# Mutating a minibinder against the malonate decarboxylase operon regulator

The target is the malonate decarboxylase operon regulator from Acetobacteraceae.

Target sequence: MPSLDIPAPPPVSGTPLPESLPAEIAVRLEADIVMLRLPPGQWLREEEVSSRFGVSRSPVREAMRLLEADGLLKRHPRRGSQVTPLSLKHLDAVQACRAPLEGLAAAGTARHAEREVIASLEMAVEAMAAAQAASHPEAAFHANVRVTGILHAECGNPVLARLLSSLDKQAMRYRYLSYQRLPSVVLQSVKANHALLVAIRSRDETLARSLTEELIQANWLALQQLFAAP

Starting binder sequence: MKRKAFVFTVDREYSEEVAEELLERAEEIVRELGGEPRRVRVWFYRTIGLDFLVFVIEDRSGERFVFIFQLPPRRR

The two are predicted to dock like this:
């Protein structure tokens, strides 16, 4: 029978000191925004958040500033903050940047990834495929976020990784929506990521780039249909 | 037709104990489906607001079974 070391829990941000209370609040609000529990355009007041988390307004105010810096909230001096609306124009701007930059990250990963990184990608793609096969789009979305996270971290270009981290803040709601509303996007993504693994194992930078760009462009077209007014 | 992919939501935070319990559960499912676990790969990842524990279990015949456990994030 197999006997494997169960992985240690990933490092949780250092000790449990209150240094991260605004960051903790921001992460939880970001999850709500990304997964559309706080819908686009919704107004969010410091007092409502303070009451929800059972904390004072000061860490809430700082958390909301972090989200504004990421483009997830828009500050209105007398009205509070609004969850940034989604729109076709914003989708087009985000995806036009994502396609070439994600392609560049995939090419970089094909060039630089070592055996352990490739194994991690294989596991993430396998999780994505399993979630798709089980008709579980939420788990598929999260596995795909892990796939792209590995590509960003291992592309060999920390400037690109930072740009993509920032761009992801803008893209995540569209990515989540595509997985929730468009089963064909999930299937296409599974197929493309299997092909990407082959390209990465073969060190084929050009193919890794083109597979990734083509997938994002296909997802972009599918998403546009959800936002286009008749 | 034999199901090979499973997703569960678990109301317990990640810990080594929880991971061991979930592995035993996954191996039992493989046996109930007529397989015998031979090799297990384990992977853990955190994404936006959730933790995921993945087991890929290969049975003696070479069939692969994939288990995804969605966990609440650990508290600080």
């Amino acid at each position: 029978m197999p006997s494997l070391d169960i992985p240690a829990p990933p490092p949780v941000s250092g000790t449990p000191l209150p240094e991260s209370l605004p960051a903790e609040i921001a992460v939880r609000l970001e999850a709500d925004i990304v997964m559309l529990r706080l819908p686009p355009g919704q107004w969010l007041r410091e007092e409502e958040v303070s009451s929800r988390f059972g904390v004072s307004r000061s860490p809430v105010r700082e958390a909301m500033r972090l989200l504004e810096a990421d483009g997830l909230l828009k500050r209105h001096p007398r009205r509070g903050s609004q969850v940034t609306p989604l729109s076709l124009k914003h989708l087009d701007a985000v995806q036009a940047c994502r396609a070439p930059l994600e392609g560049l990250a995939a090419a970089g990963t094909a060039r630089h990834a070592e055996r352990e990184v490739i194994a991690s990608l294989e596991m993430a793609v396998e999780a994505m495929a399993a979630a798709q096969a089980a008709s579980h789009p939420e788990a598929a979305f999260h596995a795909n976020v892990r796939v792209t996270g590995i590509l960003h971290a291992e592309c060999g270009n920390p400037v690109l990784a930072r740009l993509l981290s920032s761009l992801d803040k803008q893209a995540m709601r569209y990515r989540y929506l595509s997985y929730q509303r468009l089963p064909s996007v999930v299937l296409q993504s599974v197929k493309a990521n299997h092909a990407l693994l082959v390209a990465i194992r073969s060190r084929d930078e050009t193919l890794a780039r083109s597979l990734t760009e083509e997938l994002i462009q296909a997802n972009w077209l599918a998403l546009q249909q959800l936002f286009a007014a008749p | 037709m034999k199901r090979k992919a499973f997703v569960f939501t678990v109301d317990r935070e990640y810990s080594e104990e929880v991971a061991e319990e979930l592995l035993e559960r996954a191996e039992e499912i493989v046996r109930e489906l007529g397989g015998e676990p031979r090799r297990v790969r384990v992977w853990f990842y955190r994404t936006i607001g959730l933790d995921f524990l993945v087991f890929v279990i290969e049975d003696r015949s070479g069939e692969r079974f994939v288990f995804i456990f969605q966990l609440p994030p650990r508290r600080r």

Nothing here is measured in a laboratory: all structures and effects on binding are computed predictions.

## Trial 1: Y45->F and L50->F

What do Y45->F and L50->F do to the starting binder, our first reference?

The pair is computed to be favorable and becomes the new reference. On strand 2, F45 keeps the tyrosine's contacts with target A143 and R146 and adds H142. On strand 3, L50 meets only target H142, whereas F50 also reaches M35 and E138. Fuller aromatic packing around that histidine may help, though the pose also shifts and other contacts change with it.

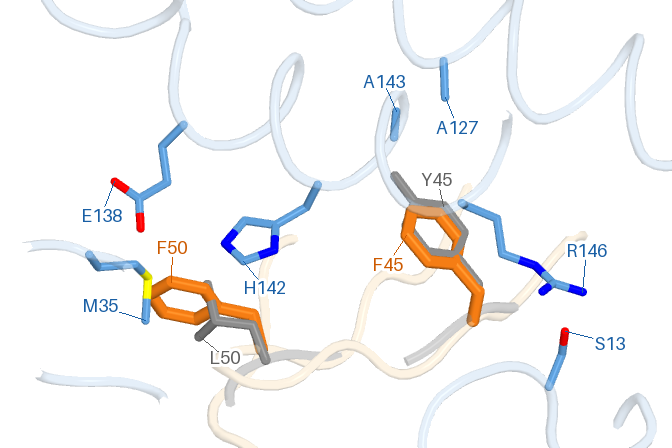
Y45->F and L50->F, with old side chains in gray, new ones in orange, and target residues including M35, H142 and R146 in blue. Throughout, dashed lines are the polar contacts of just the one model drawn; a bond that most other predictions lack is treated as absent in the text.

## Trial 2: T9->E, I48->Y and P73->L

How does the binder fare with T9->E, I48->Y and P73->L?

This set is predicted to be highly advantageous, and all three mutations carry forward. Binder T9 only grazes target H136, while the longer E9 hydrogen-bonds to it. In a binder loop, Y48 keeps the isoleucine's contacts with target E30 and A31 and extends to V34, F141, H142, V145 and M172, a largely nonpolar patch that plausibly suits a big ring. Position 73 has no lasting contact before or after, so the other two are likelier contributors.

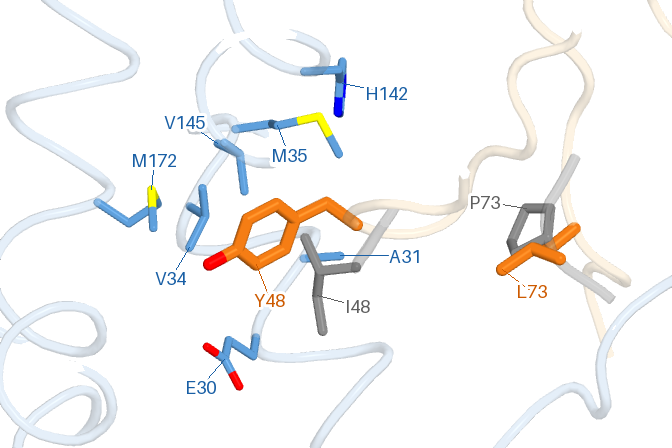
I48->Y and P73->L, with target residues including A31, V34, H142 and M172.

## Trial 3: R38->K and D59->A

Do R38->K and D59->A make a difference?

They are predicted to be tolerated, with no real change, so the reference stays. Binder R38 and D59 have no stable partner on the target. Afterward K38 just brushes target L4, and A59 still has none.

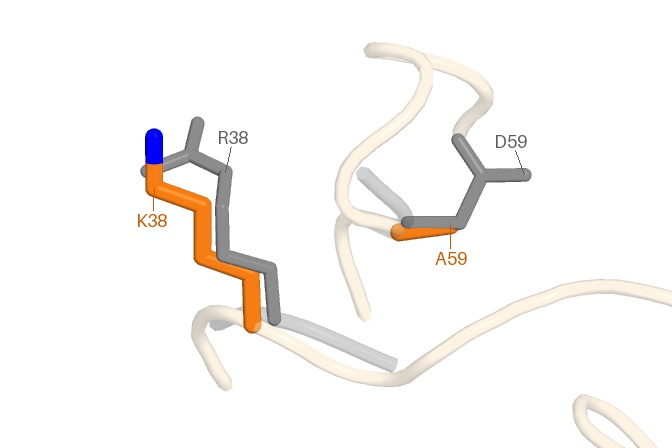
R38->K and D59->A, with no target residue near enough to draw.

## Trial 4: A5->N, W43->M and R74->P

What follows from A5->N, W43->M and R74->P?

The combination is predicted to be severely damaging and is dropped. In the reference, binder A5 rests on target A130, W43 covers target M123, A124 and R146, and R74 skims target R28. The variant has no reliably modelled pose, so its contacts cannot show which mutation is responsible.

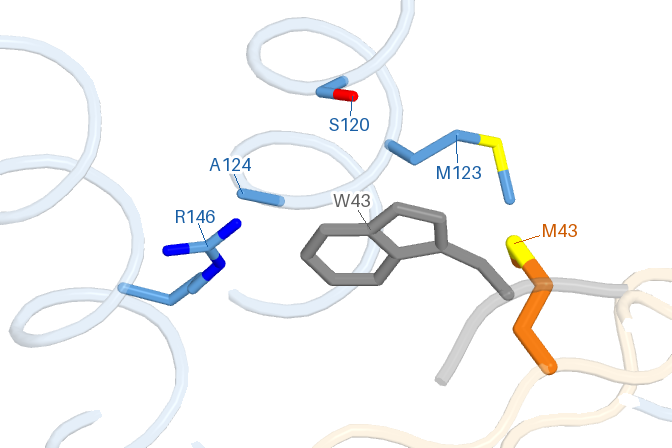
W43->M laid onto the reference pose, beside target S120, M123, A124 and R146.

## Trial 5: W43->M and T47->S

And if W43->M is paired with T47->S?

This pairing is computed to be favorable and becomes the reference. Binder M43 keeps the tryptophan's contacts with target M123 and A124 but gives up R146. Binder S47 preserves the threonine's hydrogen bond to target H142 and lies against that residue in place of V145. Nearby, binder R41 and V54 gain contacts with target M123 and A127, respectively, so slimmer side chains may let the sheet settle closer.

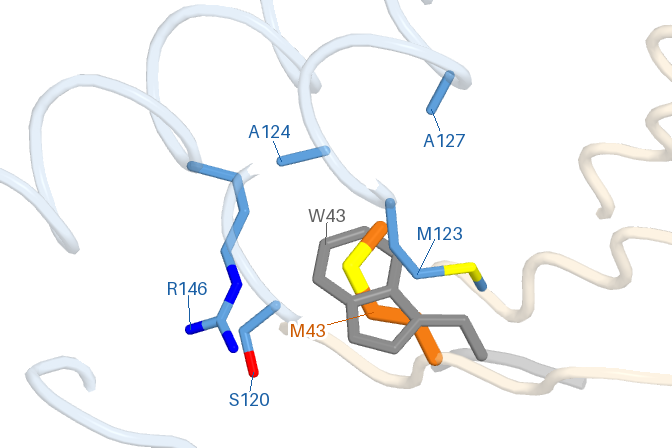
W43->M, with target residues including M123, A124, A127 and R146.

## Trial 6: E27->L and I68->V

Where do E27->L and I68->V leave the design?

Their computed effect is about neutral, and neither is kept. On the binder's helix, L27 reaches target L4, where the glutamate has no lasting contact. On strand 4, shortening I68 to valine keeps target A127 but loses A131. Gains and losses may roughly cancel.

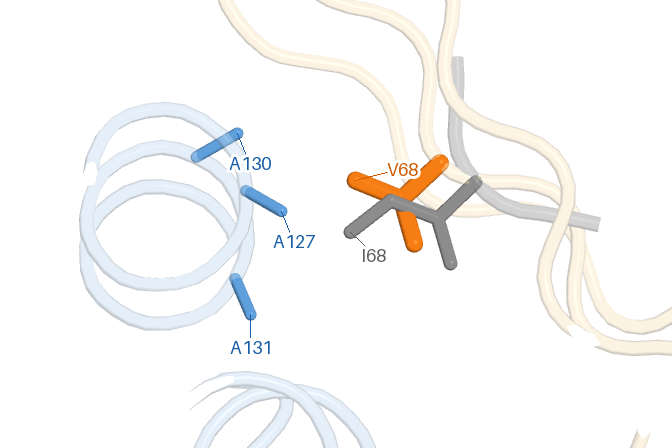
I68->V beside target A127, A130 and A131.

## Trial 7: A5->N, V42->P and F44->V

What comes of A5->N together with V42->P and F44->V?

The trio is predicted to be tolerated but brings no clear gain, leaving the reference unchanged. Binder N5 retains target A130 and adds A133. P42, like the valine, only brushes the target. Binder F44 grazes target V12 and R146, whereas V44 sits against target P10 and makes a backbone hydrogen bond to S13.

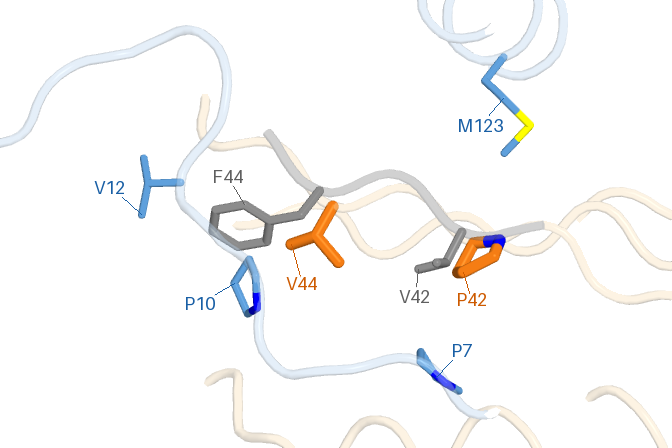
F44->V and V42->P, with target P7, P10, V12 and M123.

## Trial 8: A5->N and R38->K

How does A5->N behave alongside R38->K?

Here the result is computed to be strongly unfavorable, and the pair is discarded. Binder A5 contacts target A130 in the reference, and R38 hardly reaches target P2; the variant cannot be placed with confidence. Each mutation has appeared in a tolerated set, and the contacts do not explain the difference.

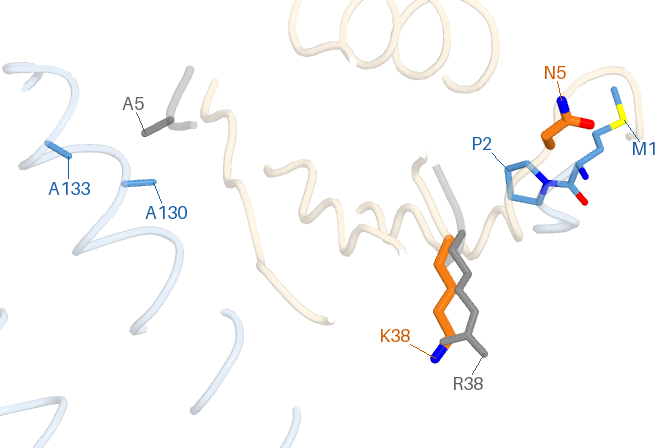
A5->N and R38->K laid onto the reference pose, with target M1, P2, A130 and A133.

## Trial 9: A5->N and I68->V

What about A5->N with I68->V?

The prediction is that they are very damaging, so the reference stands. Binder A5 and I68 lie against target A127, A130 and A131, an alanine-rich helix face. A polar amide and a shortened side chain could fit that surface less well, but the variant gives no dependable pose to check this against.

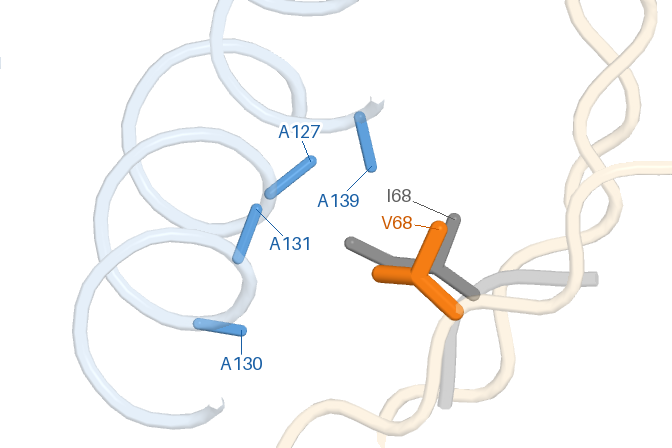
I68->V laid onto the reference pose, near target A127, A130, A131 and A139.

## Trial 10: E9->A, S47->A and R76->K

What is the effect of E9->A, S47->A and R76->K?

Together they are computed to be highly unfavorable and are not kept. The binder's new alanines cannot make the side-chain hydrogen bonds from E9 to target H136 and from S47 to target H142. K76 also loses the arginine's salt bridge to target E24. These polar links probably matter as a group, though their separate shares are unknown.

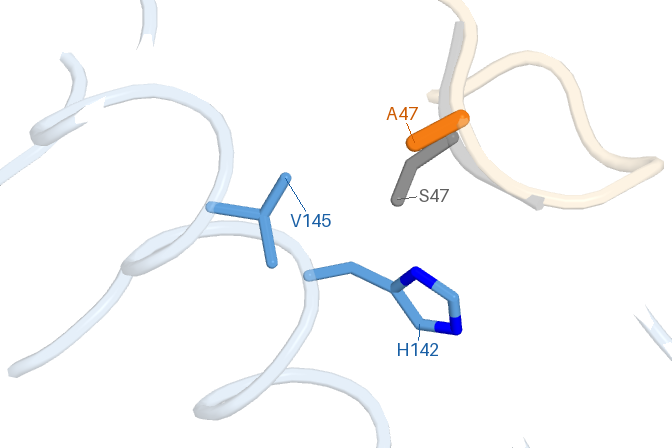
S47->A beside target H142 and V145.

## Trial 11: R46->E, Y48->M and Q70->N

How do R46->E, Y48->M and Q70->N compare with the reference?

They are predicted to be damaging and are set aside. Binder M48 holds part of the tyrosine's patch but loses target E30, F141 and V145. Binder E46 trades the arginine's glancing contacts for packing against target G14, and N70 loses the glutamine's faint touch on target H136. Thinner coverage at position 48 is a plausible cause.

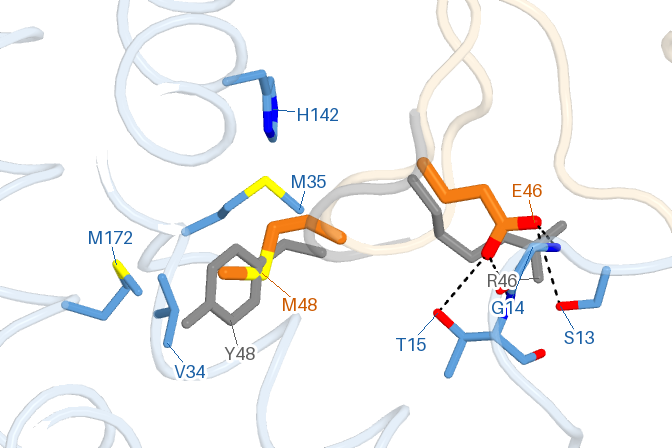
Y48->M and R46->E, with target residues including G14, V34, M35 and H142.

## Trial 12: Y48->Q and R74->Y

What happens with Y48->Q and R74->Y?

This variant is computed to be unfavorable, and the reference holds. Of the tyrosine's partners, binder Q48 retains only target V34, M35 and H142. Binder Y74 loses the arginine's marginal contact with target R28. A smaller, polar side chain at position 48 seems a poor substitute for a ring on this mostly nonpolar surface.

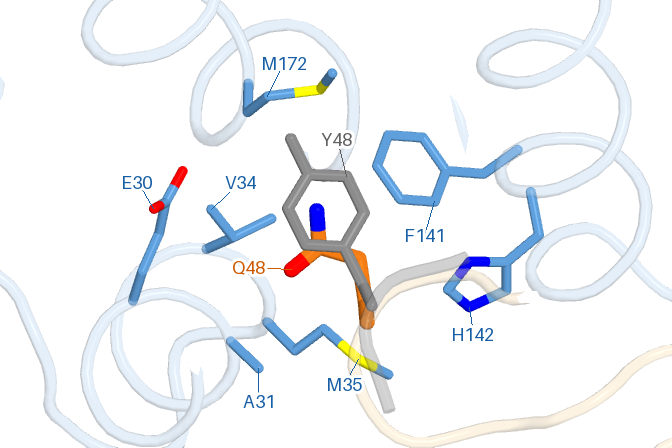
Y48->Q, with target residues including V34, M35, F141 and H142.

## Trial 13: M43->Y, F45->L and Y48->L

How does the design respond to M43->Y, F45->L and Y48->L?

The set is predicted to be heavily damaging and goes no further. It alters the binder's packing against target M123 and A124, against H142, A143 and R146, and across the patch around V34, all at once. No trustworthy pose emerges to separate these effects.

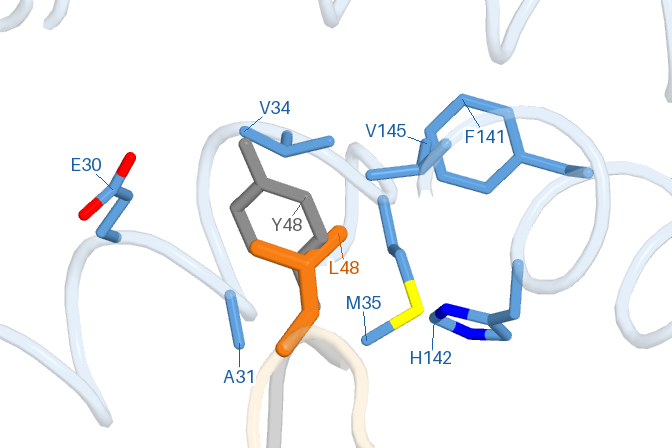
Y48->L, with target residues including A31, V34, F141 and V145.

## Trial 14: F45->L and Y48->L

What if F45->L and Y48->L are made with binder M43 left in place?

The outcome is still computed to be strongly unfavorable, and neither is adopted. Binder L45 keeps target R146 but loses H142 and A143, while L48 retains only target A31, F141 and H142. Leucine is nonpolar too, which suggests that ring size and shape matter at one or both positions.

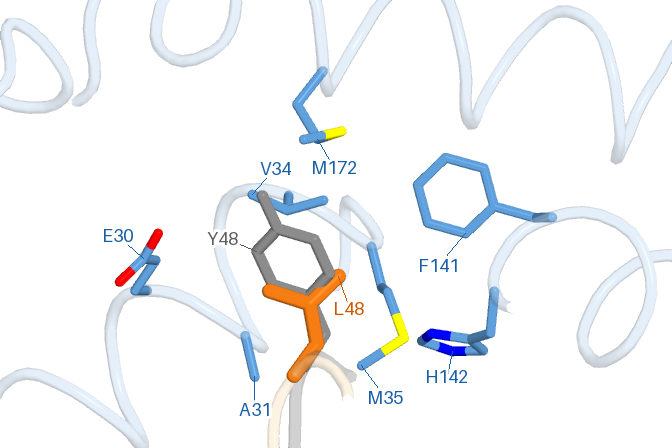
Y48->L, with target residues including A31, F141, H142 and M172.

## Trial 15: A5->N and V56->A

What does combining A5->N with V56->A do?

It is predicted to be severely damaging, and the reference remains. Binder A5 meets target A130, and V56 leans on target M123 and E126 along the same helix. Alanine at position 56 would offer less packing surface, but without a credible pose for the variant, neither mutation can be singled out.

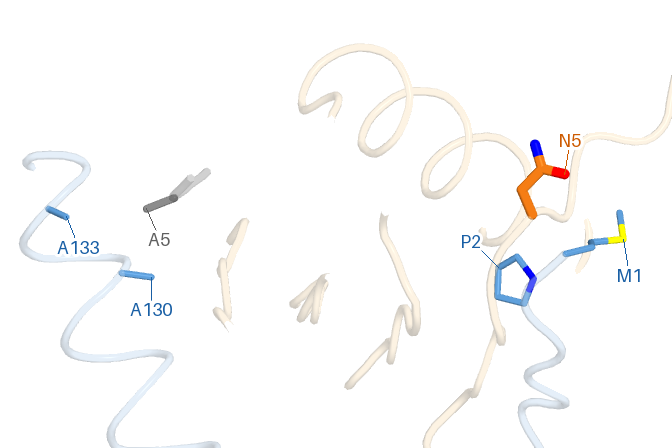
A5->N laid onto the reference pose, with target M1, P2, A130 and A133.

## Trial 16: L23->N, R31->E and R46->K

How do L23->N, R31->E and R46->K turn out?

These mutations are computed to be very unfavorable and are rejected. In the reference, binder L23 nestles against target L4, R31 has no lasting contact, and R46 skims target V12, T15 and L17. Making position 23 polar might remove useful packing or disturb the binder's helix, but the variant's placement is too uncertain to tell.

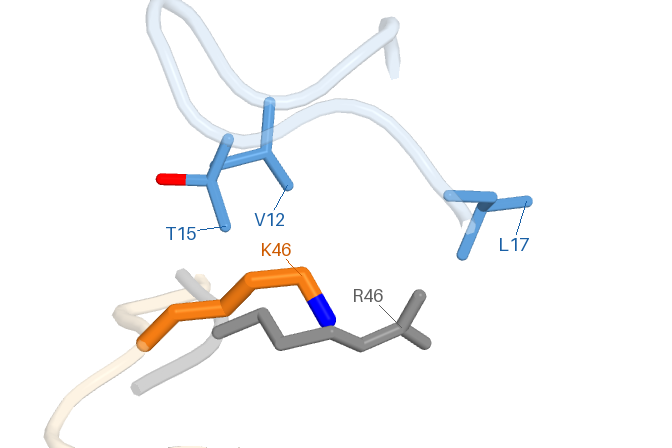
R46->K laid onto the reference pose, near target V12, T15 and L17.

## The resulting design and what the target wants

The best design overall comes from trial 5 and is predicted to be far more favorable than the start. It carries T9->E, W43->M, Y45->F, T47->S, I48->Y, L50->F and P73->L, and its interface is modelled with confidence.

Final binder sequence: MKRKAFVFEVDREYSEEVAEELLERAEEIVRELGGEPRRVRVMFFRSYGFDFLVFVIEDRSGERFVFIFQLPLRRR

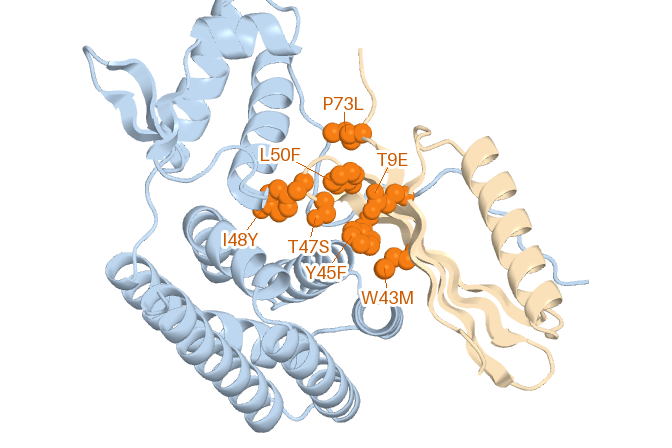
The whole final complex, with the target in pale blue, the binder in pale orange, and side chains that differ from the start as orange spheres.

The predictions favor a cluster of binder aromatics around target H142 and M35: F45, F50, F52 and Y48, whose ring spans the patch containing target V34, F141, V145 and M172. They also favor hydrogen-bonding side chains at binder positions 9 and 47, with glutamate facing target H136 and serine facing H142. Binder R41, R64 and R76 supply modelled salt bridges to target E122, E126 and E24, respectively.

Along the target helix from M123 to A131, the favored design presents nonpolar A5, M43, V54, V56, V66 and I68, while its L23 and V40 cover target L4.

The predictions argue against replacing the rings at binder positions 45 and 48 with leucines, using methionine or glutamine at 48, or removing the polar links together. Asparagine at position 5 looks risky, being tolerated only alongside V42->P and F44->V. Since every trial changes several residues, these preferences are firmer for combinations than for any single mutation.